# Sequence changes in a 66-residue minibinder against an enterobacterial fimbrial-type adhesion domain protein

The target was a fimbrial-type adhesion domain-containing protein from Enterobacteriaceae.

Target sequence: MNKSIIGLVVSTLFMVANVHAEDTSAVVSIAGSVTGSADITASCTVNVSKTMINLSTDVTNLREQGTAELPSETIQLTMSGDQGCEDLILAGRIAYKFTGVADEATGEVLANTDTSEEAAQGVGVGLYDFSGNAVDLDDNTYNATVAAAILGFNLVKLTGQTPTQGNVKSALTIEVERL

Starting minibinder, the initial reference: QYTIDRDDAEDAPERLLDALLADPSDDERLVRLRDRRTGSAYDFPVKPRADAERAYRFLIAVLEAQ

Backbone model:
Amino acid sequence: MNKSIIGLVVSTLFMVANVHAEDTSAVVSIAGSVTGSADITASCTVNVSKTMINLSTDVTNLREQGTAELPSETIQLTMSGDQGCEDLILAGRIAYKFTGVADEATGEVLANTDTSEEAAQGVGVGLYDFSGNAVDLDDNTYNATVAAAILGFNLVKLTGQTPTQGNVKSALTIEVERL
Amino acid sequence: QYTIDRDDAEDAPERLLDALLADPSDDERLVRLRDRRTGSAYDFPVKPRADAERAYRFLIAVLEAQ
Repeated sequence: MNKSIIGLVVSTLFMVANVHAEDTSAVVSIAGSVTGSADITASCTVNVSKTMINLSTDVTNLREQGTAELPSETIQLTMSGDQGCEDLILAGRIAYKFTGVADEATGEVLANTDTSEEAAQGVGVGLYDFSGNAVDLDDNTYNATVAAAILGFNLVKLTGQTPTQGNVKSALTIEVERL
Repeated sequence: QYTIDRDDAEDAPERLLDALLADPSDDERLVRLRDRRTGSAYDFPVKPRADAERAYRFLIAVLEAQ
């Protein structure tokens, strides 16, 4: 009772980078978790190269969500753990799962959760997978391998909305998913 | 369009930076990073001079992920 068999570590960090400018900026926090299975004794950890990302762009440079584009910032992801974890990774049974507050236009990208008067409207945070394709939060599971992976980030225009300049706050949680 | 083999990029990644800085176009180019050993490719659009340094940093990040 005094000790957790499985440790879950979730941390969320926000940093508001800017006041009123012609740029839109964001802070995205990254969190990971460790899980185990009752059937298989395994402990996997998501490692991230950065726990905070600052994004800034001119509102006129925003591209529509879901469009391939050059990420402004990236993080490196690795999956590691005990021998059980390594066995599951090699068997293709471990994935990254990306979660967060989804945008209300399509649900595909991270929403701007800033509720202040300075909040940008019609803007979200797009994710880009290990091959440069836009990540869809509705299909949010990506197989881990022994190699590091790259997750990309951009500020994006939400479908059907007119973007305004202002601040963006968002958070991404990266979890271990057993397949 | 710029196509880069991963092996060539690992040897001299600055060639992409130099090529983009030398290209005066405001139009987007497609950059394809190709890995012949796996058959995989990573495609990203760039505006040559405007995106040159970001494209270079991204290329470095991709190369370091392996």

All structures and binding effects described here are computed estimates, not measurements, and would need to be confirmed by experiment.

## The binder's 28 loop and the target's R63 to L70 stretch

The first mutant carried one swap, E28K. In the starting design, the binder's E28 sat in a loop and formed a salt bridge with the target's R63. The swap was computed to be unfavorable, by a clear margin, so E28 stayed in the reference. The mutant's pose was too uncertain for its contacts to be read. Lysine cannot form the original salt bridge with R63, since both are positively charged, which may have contributed.

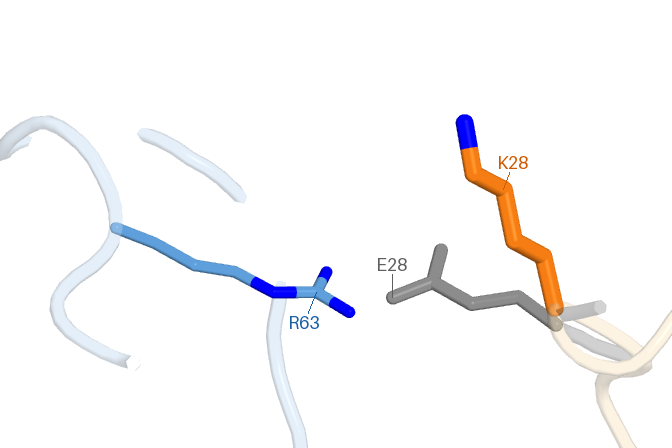
E28K beside target residue R63, with the old side chain in gray, the new one in orange and the target's residue in blue. Throughout, dashed lines are the polar contacts of just the one model drawn; the discussion ignores those that don't recur across predictions.

The next mutant combined R6I/E28R/P45V/Y56R. E28 was still paired with R63, and P45, on strand 3, lightly touched the target's A68, E69 and L70. R6 and Y56 had no steady target contact. Predicted binding was greatly improved, and all four swaps entered the reference. In a shifted pose, R28 formed a salt bridge with the target's E69 while packing against R63, despite the like charges. V45 kept P45's light contacts, V46 packed on L70, and the backbone of D43 hydrogen-bonded with that of S131. The new charge pairing with E69 probably helped, but the four swaps were not separated here.

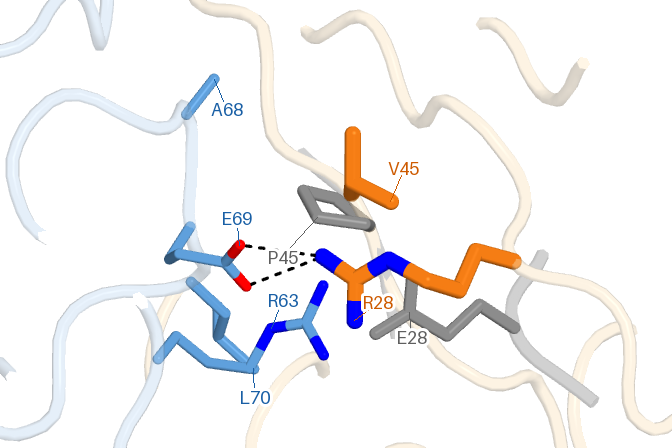
E28R and P45V near target residues R63, A68, E69 and L70.

A12V/R28Y/Y42V/V45Y followed. In the reference, R28 held its contacts with R63 and E69, Y42 packed on the target's F130, S131 and G132, and V45 made only light contacts with A68, E69 and L70. A12, on helix 1, had no steady contact. This mutant was a far poorer predicted binder, and none of its swaps was kept. No reliable pose emerged. Losing the charge at 28 and the aromatic ring at 42 could each have hurt, but the combination does not show which mattered.

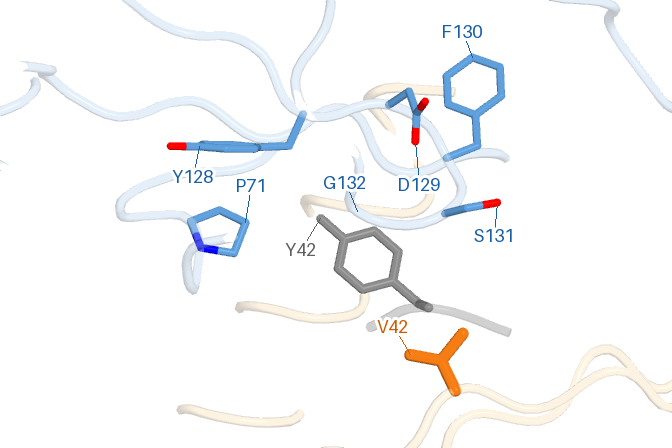
Y42V near target residues P71, Y128, D129, F130, S131 and G132.

## Strand 3 and helix 2 around F130 and L70

A41L/Y42E changed two neighbors on strand 3. A41 lightly touched S131, while Y42 packed on F130, S131 and G132. The pair was predicted to weaken binding severely, and the reference was unchanged. E42 kept only its contact with F130, L41 had no steady contact, and the backbone pairing of D43 with S131 disappeared. New contacts elsewhere, including a salt bridge from D51 to R63, did not compensate. A charged glutamate is probably a poorer neighbor for F130 than an aromatic tyrosine, although A41L may also have contributed.

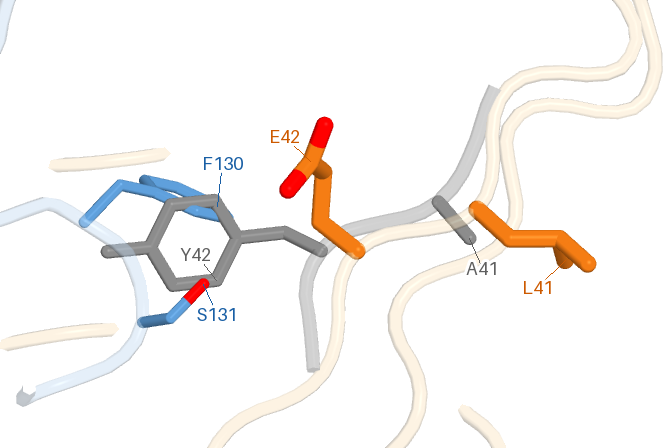
A41L and Y42E near target residues F130 and S131.

R54M altered helix 2 alone. The side chain of R54 hydrogen-bonded to the backbone of L70 and also packed on that residue. Predicted binding was sharply reduced, so R54 remained. M54 packed on L70 and S72, and D51 gained a salt bridge with R63, but the D43 backbone pairing and the packing of V46 on L70 were lost. Methionine's side chain cannot replace arginine's hydrogen bond, a likely part of the cost.

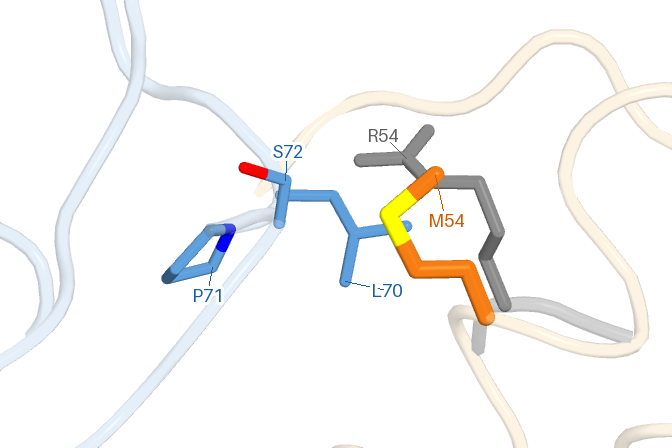
R54M near target residues L70, P71 and S72.

R28E put glutamate back at position 28, this time with the other swaps of the reference in place. R28 had been bridging to E69 and packing on R63. The mutant was computed to be highly unfavorable, and R28 was retained. Its pose could not be trusted, so any new contacts are unknown. Glutamate cannot form a salt bridge with E69, which probably mattered. As a single swap, this also indicates that arginine at 28 was important to the reference's predicted binding.

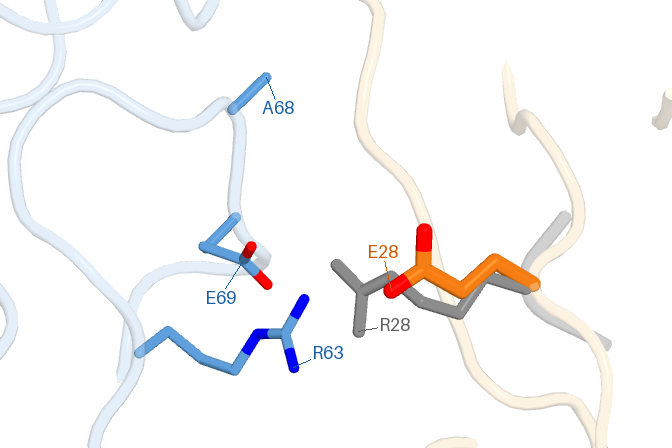
R28E near target residues R63, A68 and E69.

In F58L, the affected residue was a helix 2 phenylalanine packed on L70, P71 and T74. The swap made for a much poorer predicted binder, and F58 stayed. The pose shifted: L58 now packed on F130, as did L33 and F44, while Y42 lost S131 and G132. Leucine is smaller and lacks an aromatic ring, so it may not have filled the space that F58 occupied.

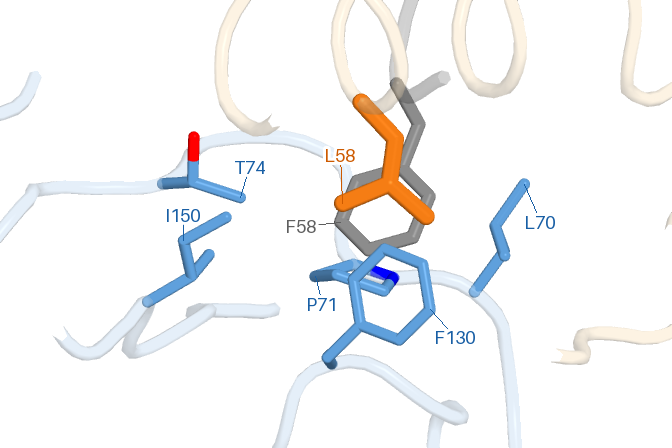
F58L near target residues L70, P71, T74, F130 and I150.

## Strand 3 from position 40 to 45

S40Y replaced a strand 3 serine that had no steady target contact. It was predicted to strengthen binding clearly, and Y40 joined the reference. Its side chain hydrogen-bonded to the backbone of F130. The backbone of A41 also gained a hydrogen bond to S131, and A65 packed on A148. The larger, polar-tipped tyrosine probably supplied a contact that serine was too short to make.

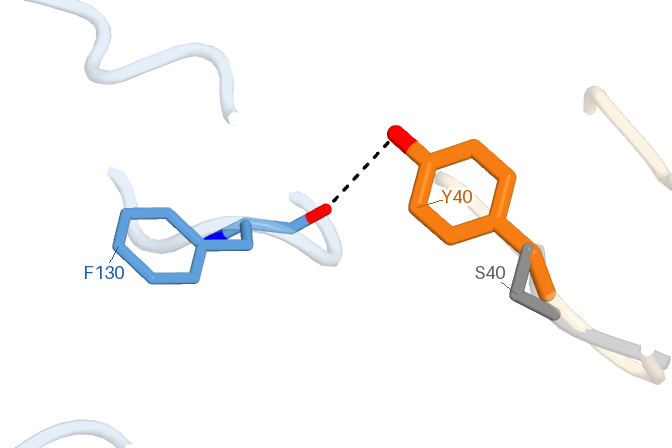
S40Y near target residue F130.

Y40N/D43E/D51E/F58M touched several contacts at once. Y40 bonded to the backbone of F130, D43 paired with S131 through its backbone, D51 lightly touched L70, and F58 packed on L70, P71, T74 and I150. Predicted binding fell steeply, and all four original residues were kept. In a different pose, N40 lost its contact, E43 moved to T145, A147 and A148, E51 hydrogen-bonded to N133, and M58 packed on L70, P71 and F130. Asparagine's shorter side chain and the loss of the ring at 58 may both have contributed, but their effects cannot be separated.

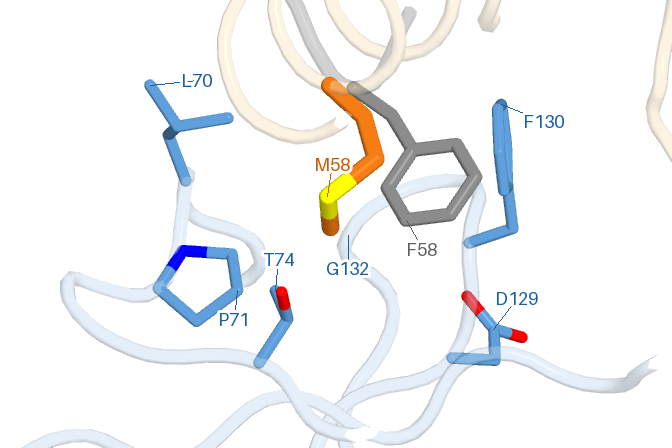
F58M near target residues L70, P71, T74, D129, F130 and G132.

Y40F/F44H changed two aromatic residues. Y40 held its hydrogen bond to the backbone of F130, and F44 packed on L70. This mutant was also a far poorer predicted binder, and neither swap was adopted. The pose differed again, with F40 packing on Q76 and A148, and H44 on F130. Phenylalanine lacks the hydroxyl needed for tyrosine's hydrogen bond, a plausible loss, though F44H may have been equally important.

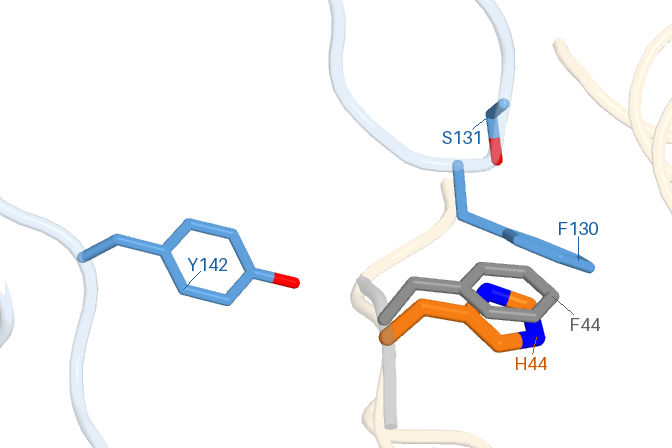
F44H near target residues F130, S131 and Y142.

V45G removed a strand 3 side chain that packed on A68. Predicted binding was essentially unchanged, and the reference kept V45. G45 formed a backbone hydrogen bond with L70, while Y40's bond to F130 and A65's packing on A148 were lost. These gains and losses may have roughly balanced, suggesting that the valine side chain itself added little.

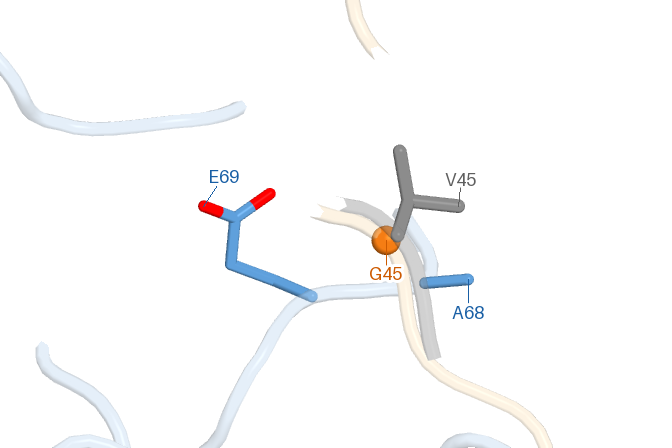
V45G near target residues A68 and E69.

## The 28 loop, helix 2 and the Y42 pocket

R28P/V62Y paired a loop swap with one on helix 2. R28 contacted R63 and E69, and V62 only grazed I150. The mutant was predicted to bind much more weakly, and both original residues were retained. Its contacts could not be assigned with confidence. Proline carries no charge to pair with E69, a probable part of the loss, but the effect of V62Y is unknown.

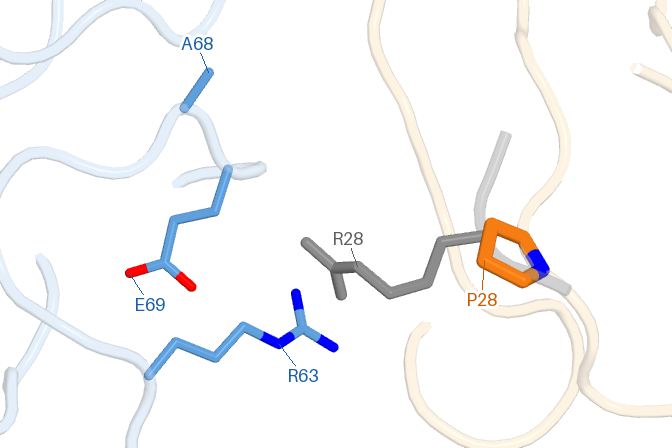
R28P near target residues R63, A68 and E69.

Y42F removed only a hydroxyl from the tyrosine packed on F130, S131 and G132. It was computed to be strongly unfavorable, so Y42 stayed. The model settled on no dependable pose. The aromatic ring was still present, so the result points to the hydroxyl, but the reference's listed contacts showed only packing and do not explain its role.

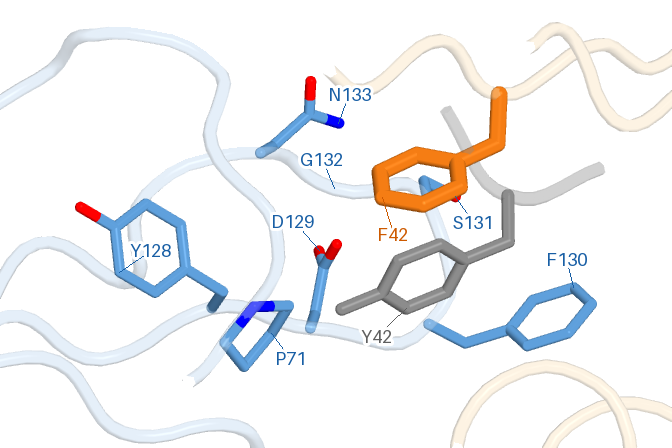
Y42F near target residues P71, Y128, D129, F130, S131, G132 and N133.

Y40W/D51N/A55F/F58M spanned strand 3 and helix 2. Y40 bonded to the backbone of F130, D51 and A55 lightly touched L70, and F58 packed on L70, P71, T74 and I150. Predicted binding was again greatly reduced, and nothing was carried forward. The new contacts could not be resolved. Losing the aromatic ring at 58 may have hurt, but no swap can be singled out.

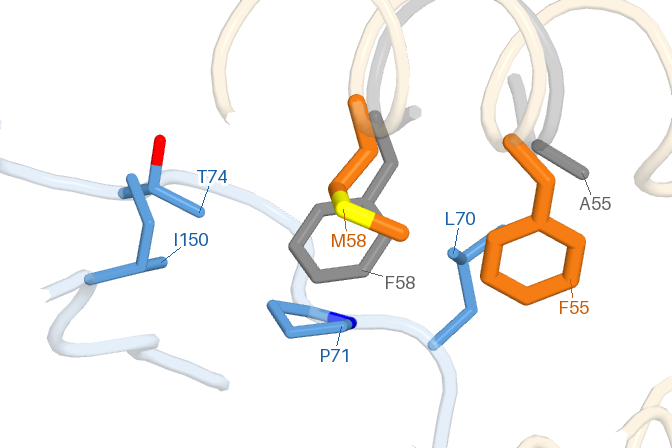
A55F and F58M near target residues L70, P71, T74 and I150.

## The D43 backbone and strand 2

D43P acted on the strand 3 residue whose backbone hydrogen-bonded with that of S131. It was a drastically poorer predicted binder, and D43 was kept. The mutant's placement was unreliable. Proline has no backbone N–H and is less flexible than other residues, so it was probably unsuited to this paired strand position.

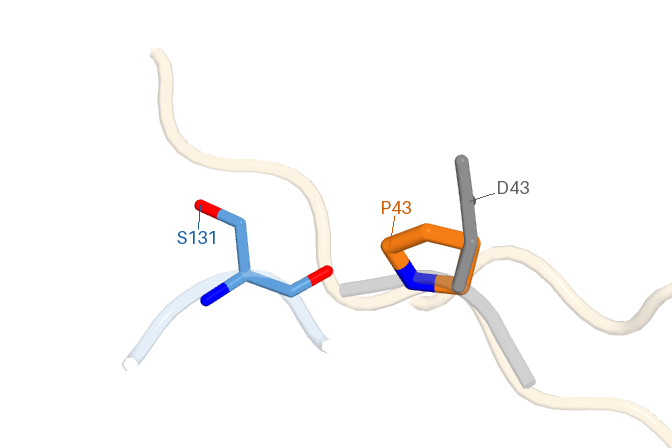
D43P near target residue S131.

L30P/D35N changed two strand 2 residues, neither with a steady target contact. Predicted binding was clearly improved, and both swaps entered the reference. They still made no steady contact themselves. Elsewhere, R28 gained a hydrogen bond to the backbone of A68 and D51 packed on L70, while A65 lost its packing on Q76. The effect was probably indirect, but the contacts do not establish how it arose or which swap was responsible.

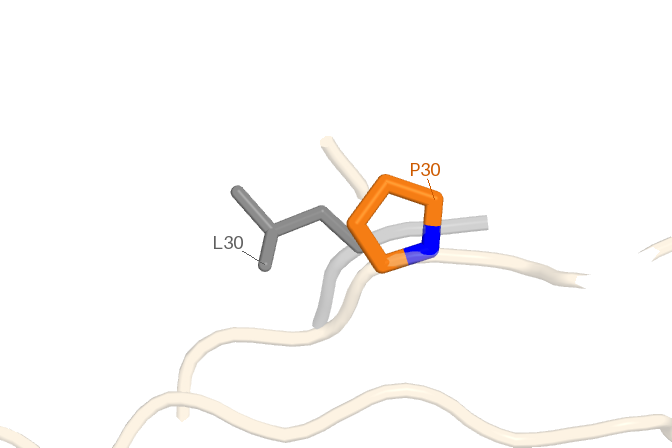
L30P on strand 2, with no target residue close enough to be drawn.

## The complete interface and what this target wants

The best predicted binder overall was the reference carrying R6I/E28R/L30P/D35N/S40Y/P45V/Y56R, computed to be far better than the starting design.

Final minibinder: QYTIDIDDAEDAPERLLDALLADPSDDRRPVRLRNRRTGYAYDFVVKPRADAERARRFLIAVLEAQ

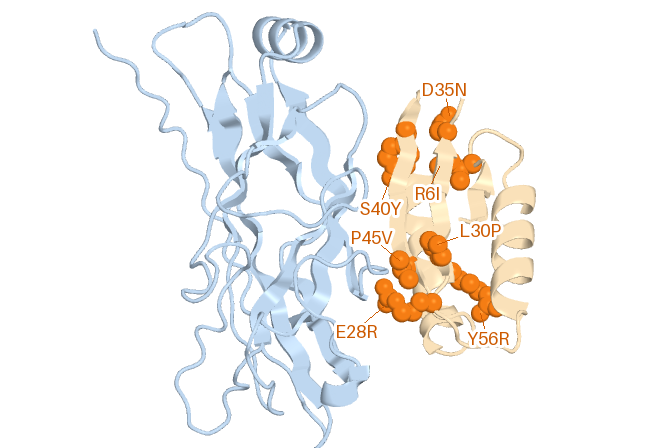
The whole final complex, with the target in pale blue, the binder in pale orange and the side chains that differ from the start as orange spheres.

The predictions favor a binder that surrounds the target's L70 and reaches across to F130 and S131. At position 28, they favor arginine, which can pair with E69 despite lying near R63. Glutamate was much worse in the improved background, and lysine failed in the starting one. Tyrosine and proline also lost, but only alongside other swaps.

Strand 3 appears to need tyrosine at 42. Even phenylalanine was far worse, while valine and glutamate failed in combinations. Tyrosine at 40 helped on its own. Asparagine, phenylalanine and tryptophan there all appeared in losing mutants, but never alone. Position 43 should keep its backbone free to pair with S131, so proline is best avoided. Phenylalanine at 44 packs on L70, though its replacement was never tested alone. Position 45 is more tolerant, with valine and glycine predicted to be about equal.

On helix 2, the predictions favor arginine at 54, which combines packing with hydrogen bonding around L70, and phenylalanine at 58, which packs on L70, P71 and T74. Leucine at 58 was far worse alone, and methionine lost in two combinations. Finally, residues away from the interface should not be dismissed: the strand 2 pair improved predicted binding without touching the target, for reasons that remain open.